User: How can a nanobody grip a site where exposed hydrophobic side chains lie among charges of both signs? The target is a DUF11 domain-containing protein from a Euryarchaeota archaeon.

Target sequence: MSFLEGIEKQEVPPPEPPRPTVKAPPGTFGLKVELKGADATTLTAGTSQDFEVLITNTGHEDDTIRVRVDLLYGTQETELPEWTVKVHGIEDKAWDVTFTKIYEKEIRLIAGGTRELTVAVTCPRGARFGDKVNVVVTGISSSDPDVQAKGNITAAARSAVVAVKTSIGHERTRRRTSGFSASSPPPRSAVTCSSRA

Starting nanobody: EVQLQASGGGLVQAGGSLRLSCAASGSNFYVHSWAWYRQSPGKERELVAKSQGRRTGYADSVKGRFTISNDAAKNTVDLQMNSLKPEDTAVYYCNAIISSTKDISDPTDNVWGQGTQVTVSS

A model of the two together, with the target as the first chain:
């Protein structure tokens, strides 16, 4: 094929850096991440709650899904004990999610397939009233990185203060002296359970 | 409406250094978390580093060589890459998790920047 002689070549603009883009027709790859049941809670320090997360391949092709879990804290929480998050249902061993070491796990899902994960969220023993975490579970198609989905779990710490021991006079709130010796007890906890938006 | 613009890529010899930068622009947003991803030809995109306030995390392959840092006042994140190896050759993408307020319970969005090429020659 002869080139087009006599036509001034058009300047080619600089290529834009690539973004994740869909290359296959719409619907070839698809994802959904859903919370089955609760997606929010308040927890007393040191207690845990399980959340059920469903990851569904809604596309028409089998796919490998990269699962990323992010823990979003409020600002200036680096000195506080971390919330513990464990993910079950990918491998035989639970996946311990930490912030300081990046982990992604892969799951294989046939078209239309669903994987159920159990995400156990533990409020740290040192948590203070109003401490909170947003646990973001993201699925990313390995076949088409523009195909992503996420689910969110929000958890807030209830007061770490336990009731003063009923045997008054013999206990001086031993382990919990900081709970009452803090600048003030938390506001009425019933009210603060609304610390969720 | 929020856009990320990455910069700072280029060609460098093995053992060299580069600093990537990413800036978020738009109105009425707060960045909760930053991340850098990379994708080499023929490979899957991988998470390289993440930053949230003063918390940071790194992939094993870059730990000790790369440093992520953010500036909340400027809505920027940087990736300082030292002791570069040919295996670090990739397109690098910045990512931000944003919302309309500082409240992590508000609805969040993922925003991706355009990639910037890093090439490490042996």
């Amino acid at each position: 094929m002869s080139f087009l002689e006599g036509i001034e070549k058009q300047e080619v603009p600089p290529p834009e850096p690539p973004r994740p883009t869909v290359k296959a027709p719409p619907g070839t790859f698809g994802l959904k991440v859903e919370l089955k049941g609760a997606d929010a809670t308040t927890l007393t320090a040191g207690t845990s709650q399980d959340f059920e997360v469903l990851i569904t391949n809604t596309g028409h092709e089998d796919d490998t899904i990269r699962v990323r879990v992010d823990l979003l804290y409020g600002t200036q929480e680096t000195e506080l004990p971390e919330w513990t998050v464990k993910v079950h249902g990918i491998e035989d061993k639970a996946w311990d999610v930490t912030f300081t070491k990046i982990y992604e796990k892969e799951i294989r899902l046939i078209a239309g397939g669903t994987r159920e994960l159990t995400v156990a969220v533990t409020c740290p023993r040192g948590a203070r009233f109003g401490d909170k975490v947003n646990v973001v579970v993201t699925g990313i198609s390995s076949s088409d990185p523009d195909v992503q989905a996420k689910g969110n779990i929000t958890a807030a710490a209830r007061s770490a203060v336990v009731a003063v021991k009923t045997s008054i006079g013999h206990e001086r709130t031993r382990r919990r002296t900081s709970g009452f010796s803090a600048s003030s007890p938390p506001p009425r906890s019933a009210v603060t359970c609304s610390s969720r938006a | 409406e929020v856009q990320l613009q990455a910069s700072g890529g280029g060609l460098v010899q093995a053992g060299g250094s580069l600093r990537l930068s990413c800036a978020a622009s738009g109105s009425n947003f707060y960045v909760h978390s930053w991340a850098w991803y990379r994708q080499s030809p023929g490979k899957e995109r991988e998470l390289v580093a993440k930053s949230q306030g003063r918390r940071t995390g790194y992939a094993d392959s870059v730990k000790g060589r790369f440093t992520i840092s953010n500036d909340a006042a400027k809505n920027t994140v940087d990736l300082q890459m030292n002791s570069l190896k040919p295996e670090d050759t990739a397109v690098y993408y910045c990512n931000a998790i944003i919302s309309s307020t500082k409240d992590i319970s508000d609805p969040t969005d993922n925003v991706w920047g355009q990639g910037t090429q890093v090439t490490v020659s042996s």

Model: It has to cover the greasy patches without stranding charges. Every structure and binding effect described here is computed, not measured. Numbering is sequential along each chain, not an antibody scheme.

User: What happens with tyrosine in place of the binder's Arg55, phenylalanine in place of Tyr58 and phenylalanine in place of Ile104?

Model: This mutant is expected to reduce affinity, and the start remains the running best. Arg55 originally pairs with target Glu82, while Ile104 rests against target Leu72, Gly74 and Asn134. Lost charge or added bulk could matter, but no reliable pose emerges to tell.

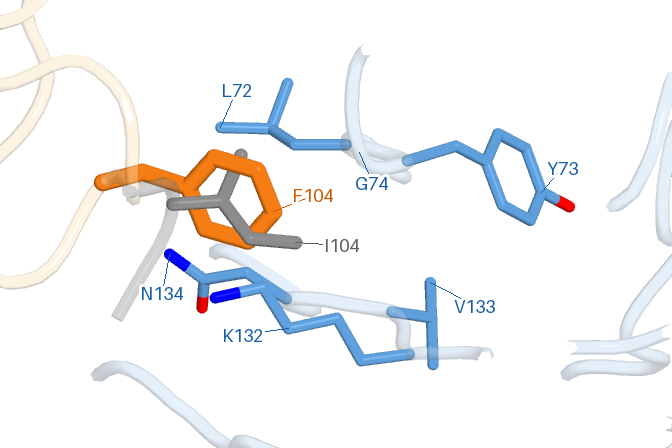
Phenylalanine in place of Ile104 near target Leu72 and Asn134, with the old side chain gray, the new orange and target residues blue. Each close-up shows one of several predicted models, with close polar atoms joined by dashes; only those that persist from model to model count as bonds in the text.

User: And phenylalanine in place of Gly57, in CDR2?

Model: Predicted affinity is about the same, so glycine stays. The ring lies against target Phe99 and Thr100, which glycine only grazes, but the pose moves and binder Ile104 leaves target Leu72. Gain and loss may cancel.

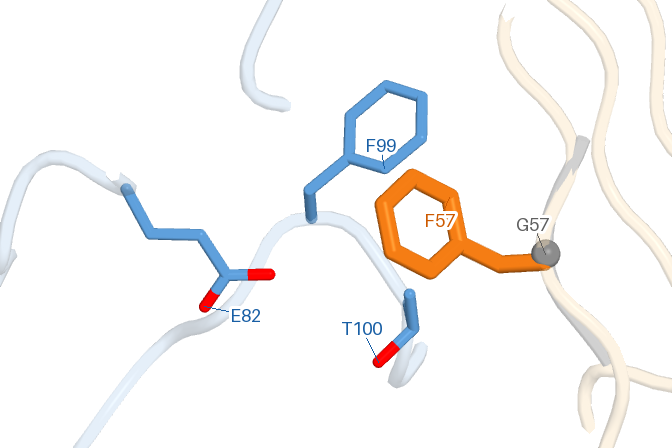
Phenylalanine in place of Gly57 by target Phe99 and Thr100, with the old binder laid onto the new pose.

User: What about arginine in place of Gln52 and glycine in place of Ala59?

Model: The pair is less likely to bind, by the model, and is dropped. Gln52 hydrogen-bonds to the target backbone at Leu71 and Tyr73, whereas Ala59 hardly reaches the target. Arginine may fit poorly there, though the mutant's placement is too uncertain to say.

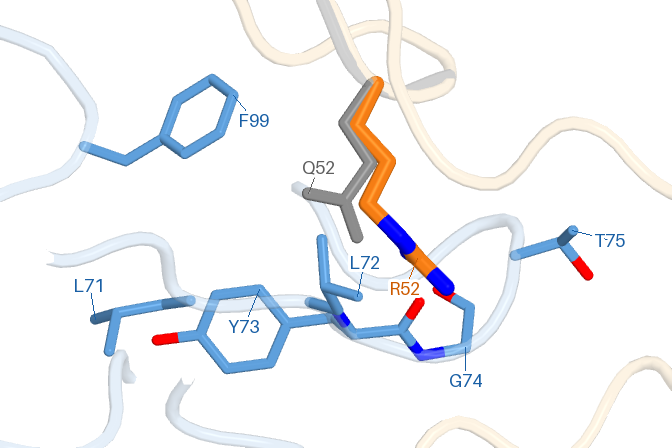
Arginine in place of Gln52 near target Leu71, Tyr73 and Phe99, laid onto the earlier pose.

User: Valine in place of Ile104, in CDR3?

Model: The modelled interface improves, making this the running best. Valine keeps the backbone hydrogen bond to target Asn134 and the packing on Leu72, Tyr73 and Gly74, while releasing Lys132 and Val133. The pose adjusts, so the shorter branched side chain may let the loop settle more comfortably.

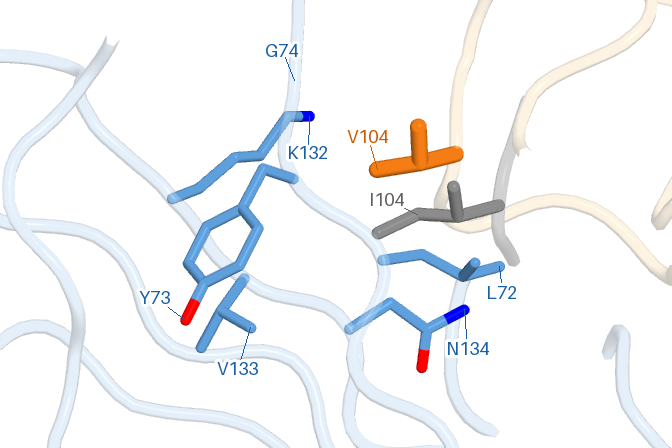
Valine in place of Ile104 among target Leu72, Tyr73, Gly74 and Asn134.

User: Glutamate in place of Lys50, serine in place of Gln52 and leucine in place of Ile97?

Model: The modelled interface deteriorates sharply, and none is kept. Glu50 pairs with target Arg68 but sits near the like-charged Asp70, and Lys50's packing on target Phe99 and Ile102 is gone. Ser52 makes no lasting contact, while Leu97 packs much as isoleucine does. The CDR2 changes are the likelier culprits.

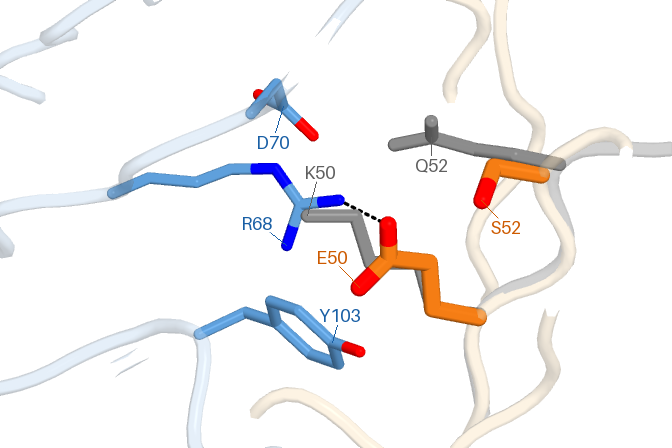
Glutamate in place of Lys50 and serine in place of Gln52, with target Arg68, Asp70 and Tyr103 and the old binder laid onto the new pose.

User: How does glutamine in place of Gly57 fare?

Model: It is expected to reduce affinity, so the running best stands. Glutamine reaches target Phe99, but the binder shifts: its Lys50 and Gln52 lose that ring, and its Leu47 loses target Ile102. The new contact apparently costs better ones.

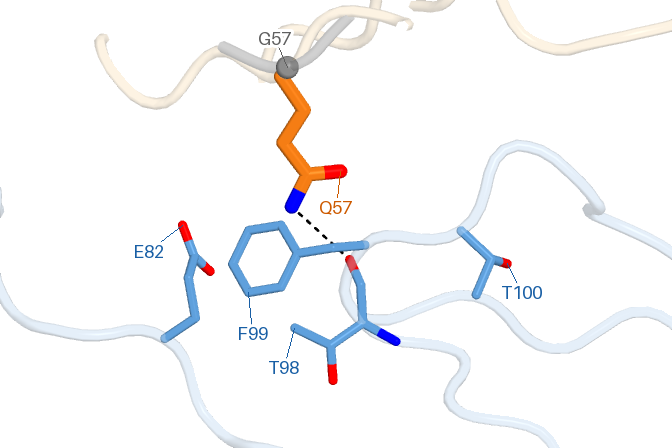
Glutamine in place of Gly57 beside target Phe99 and Thr100.

User: Tyrosine in place of Asn110, in CDR3?

Model: The modelled interface is no better or worse, and tyrosine is not adopted. It lies against target Arg68 and Lys150, which asparagine only brushes, and hydrogen-bonds to Asp70. Binder Thr108 loses a hydrogen bond to that lysine, perhaps offsetting the gain.

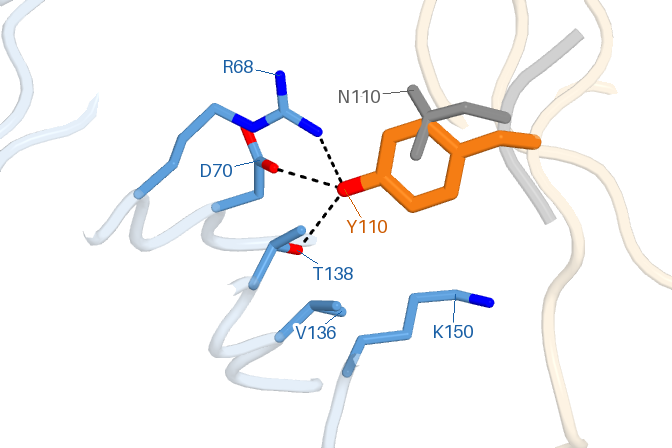
Tyrosine in place of Asn110 with target Arg68, Asp70 and Lys150.

User: Proline in place of Ser51?

Model: This mutant is far less likely to bind, by the model, and is discarded. Serine scarcely meets target Phe99, and proline has no stable contact. Yet binder Lys50 loses Phe99, and Gln52 loses target Leu72 and Tyr73. Proline, rigid and lacking a backbone NH, probably distorts the strand holding both neighbours.

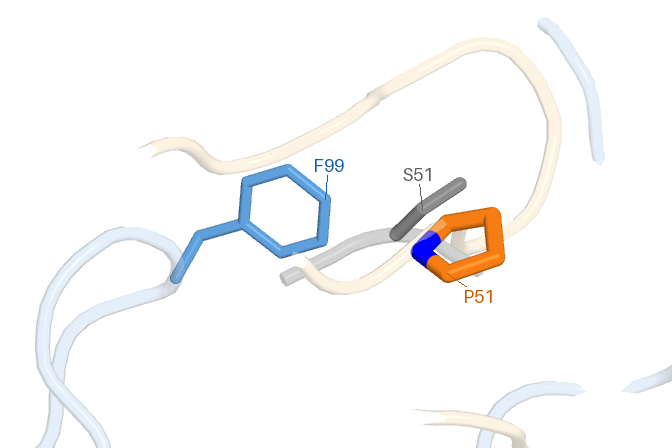
Proline in place of Ser51 near target Phe99.

User: Glutamine in place of His32 and aspartate in place of Asn110?

Model: Together they are expected to enhance affinity, and both enter the running best. In CDR1, Gln32 packs against target Leu72, where histidine only skims Gln76. Asp110 forms salt bridges with target Arg68 and Lys150, although binder Thr108 gives up its bonds to that lysine. An acid suits this basic pair, but either change could contribute.

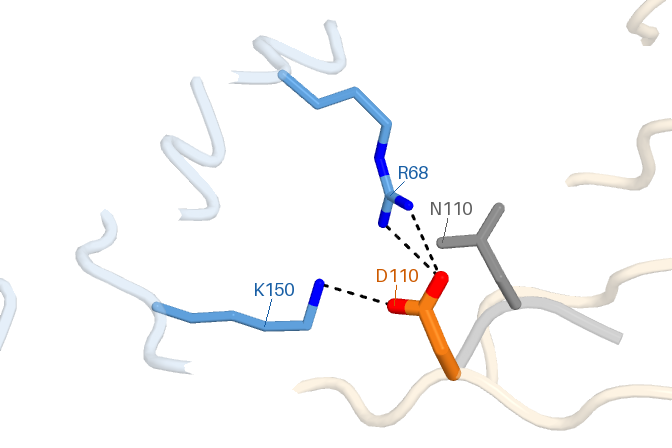
Aspartate in place of Asn110 with target Arg68 and Lys150.

User: Arginine in place of Lys50, serine in place of Gly57 and asparagine in place of Ser105?

Model: The modelled interface deteriorates, so all are set aside. Arg50 pairs with target Asp70, both it and Ser57 bond to the backbone of target Phe99, and Asn105 retains serine's contact with target Thr154. Position 50 loses target Ile102 and binder Arg45 loses target Glu104, but the contacts do not clearly explain the result.

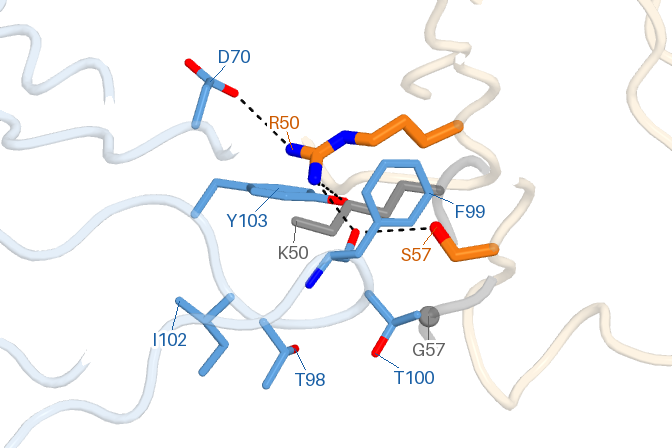
Arginine in place of Lys50 and serine in place of Gly57 near target Asp70, Phe99 and Ile102.

User: Glutamine in place of Arg55 and lysine in place of Gly57?

Model: These are expected to reduce affinity greatly and are not retained. Position 55 leaves target Tyr73 and Phe99 for Glu79 and Leu80. Lys57 reaches Phe99, but binder Leu47 slips off target Ile102. Arginine's long side chain may help hold CDR2 against the aromatic rings.

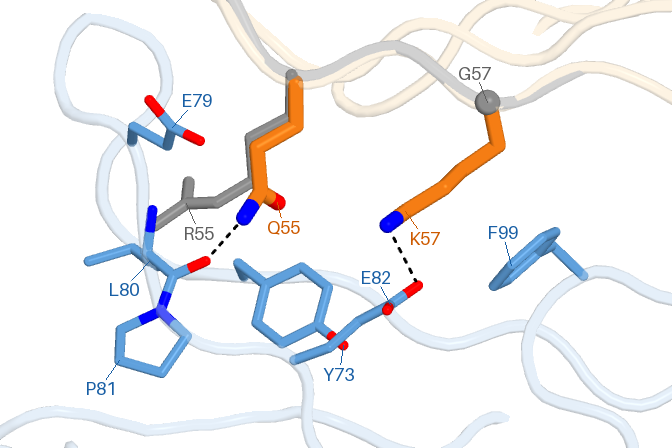
Glutamine in place of Arg55 and lysine in place of Gly57 near target Leu80 and Phe99, with the old binder laid onto the new pose.

User: Phenylalanine in place of Tyr58, lysine in place of Ser100 and valine in place of Thr108?

Model: This mutant is more likely to bind, by the model, and becomes the running best. Val108 packs on target Val136, which threonine only grazes; exchanging a hydroxyl for a methyl suits that nonpolar neighbour. Binder position 58 stays marginal and position 100 still lacks steady contact. Valine is the visible explanation, though it is not tested alone.

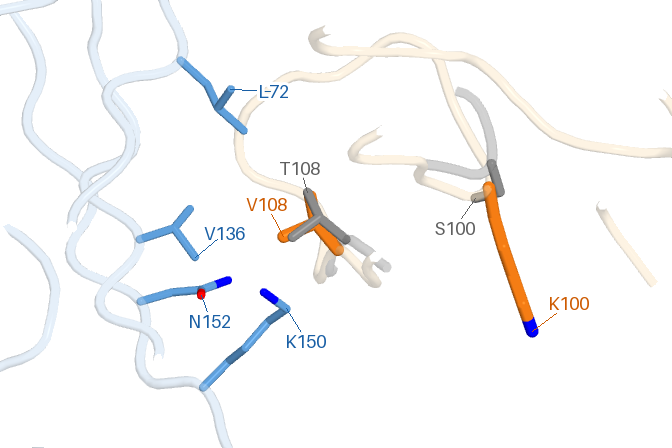
Valine in place of Thr108 and lysine in place of Ser100, with target Leu72, Val136 and Lys150.

User: Phenylalanine in place of Gln52, asparagine in place of Gly53 and isoleucine in place of Arg55?

Model: The modelled interface deteriorates, leaving the running best unchanged. Phe52 covers target Leu72, Tyr73 and Phe99, and Ile55 meets Leu80 and Phe99, while Asn53 finds no steady partner. The old side chains' hydrogen bonds to the target backbone at Tyr73 and Thr75 vanish, and hydrophobic packing seemingly cannot replace them.

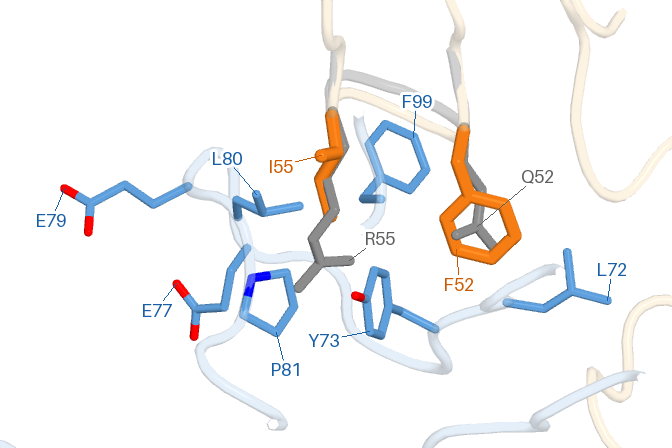
Isoleucine in place of Arg55 and phenylalanine in place of Gln52 near target Tyr73, Leu80 and Phe99, with the old binder laid onto the new pose.

User: Isoleucine in place of Val104 and asparagine in place of Asp110?

Model: These reversions are expected to reduce affinity, so valine and aspartate stay. Ile104 gains target Val133 but loses Gly74. Asn110 offers only a hydrogen bond to target Arg68 instead of the salt bridges, although binder Asp109 picks up target Lys150. Both changes may play a part.

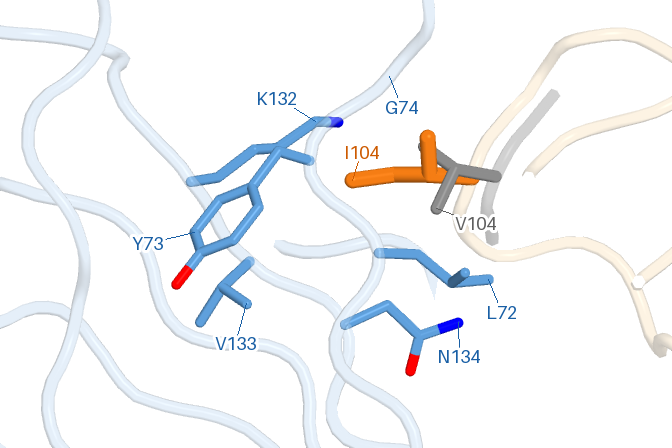
Isoleucine in place of Val104 with target Gly74, Val133 and Asn134.

User: Arginine in place of Pro107?

Model: The mutant is about as likely to bind, by the model, and proline remains. Either side chain merely brushes target Asn152. A salt bridge appears between binder Asp60 and target Lys101 as the pose moves, without evident benefit.

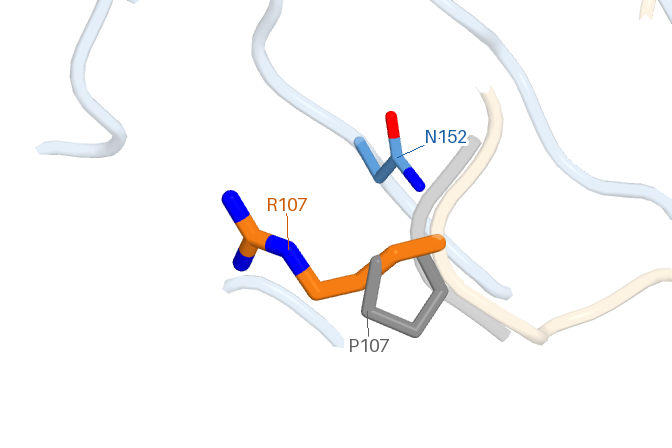
Arginine in place of Pro107 near target Asn152.

User: Serine in place of Gln52, tyrosine in place of Phe58 and threonine in place of Val108?

Model: The modelled interface deteriorates severely, and the running best holds. Ser52 still bonds to the backbone of target Tyr73 but no longer covers Leu72. Thr108 loosens the contact with target Val136, and Tyr58 remains peripheral. Lost nonpolar packing is a plausible cause.

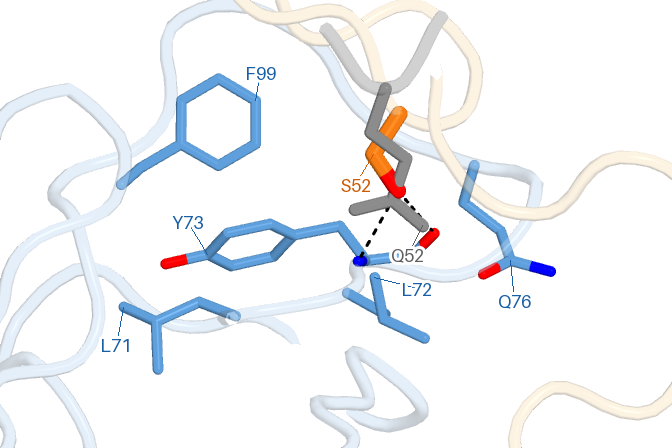
Serine in place of Gln52 near target Leu72, Tyr73 and Phe99.

User: Leucine in place of Gly57, asparagine in place of Phe58 and proline in place of Val108?

Model: This mutant is much less likely to bind, by the model, and is rejected. Leu57 spreads over target Phe99 through Ile102, Pro108 adds target Leu72 to Val136, and Asn58 hardly makes contact. The extra packing does not explain the outcome; the pose shifts, and altered loop shapes may be responsible.

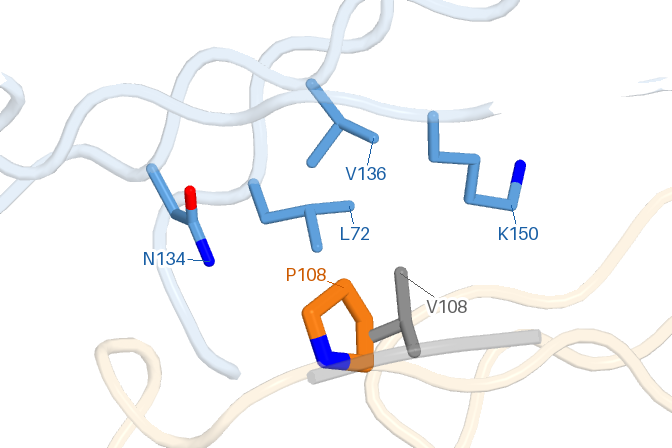
Proline in place of Val108 with target Leu72 and Val136.

User: Which design is best overall?

Model: It is the one carrying Gln32, Phe58, Lys100, Val104, Val108 and Asp110. Its modelled interface is confident and greatly improved over the start.

Final sequence: EVQLQASGGGLVQAGGSLRLSCAASGSNFYVQSWAWYRQSPGKERELVAKSQGRRTGFADSVKGRFTISNDAAKNTVDLQMNSLKPEDTAVYYCNAIISKTKDVSDPVDDVWGQGTQVTVSS

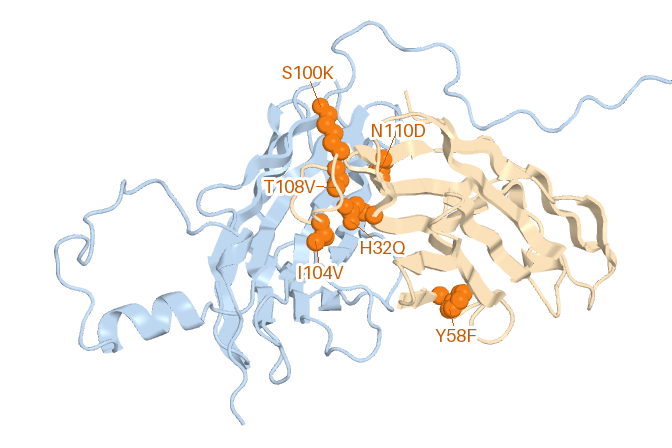
The final complex, with the target pale blue, the binder pale orange and the side chains that differ from the start as orange spheres.

User: What does this target want from a binder?

Model: The predictions favor covering target Leu72, Tyr73, Phe99 and Ile102 while satisfying nearby polar groups. In CDR2, binder Lys50, Gln52 and Arg55 do both: their stems pack, and their tips meet target Asp70 or the loop backbone. Binder Gln32 and Ile97 add cover on Leu72, and Leu47 on Ile102.

In CDR3, the predictions favor a compact valine at 104 and, less certainly, valine at 108 against target Val136. Acids at binder positions 103 and 110 complement target Lys132 and the Arg68–Lys150 pair, respectively.

They argue against proline at binder position 51 and, from combined changes, against an acid at 50 or replacing Gln52 or Arg55. No side chain tried at 57 improves on glycine, so extra contact is worth little if it displaces the existing packing.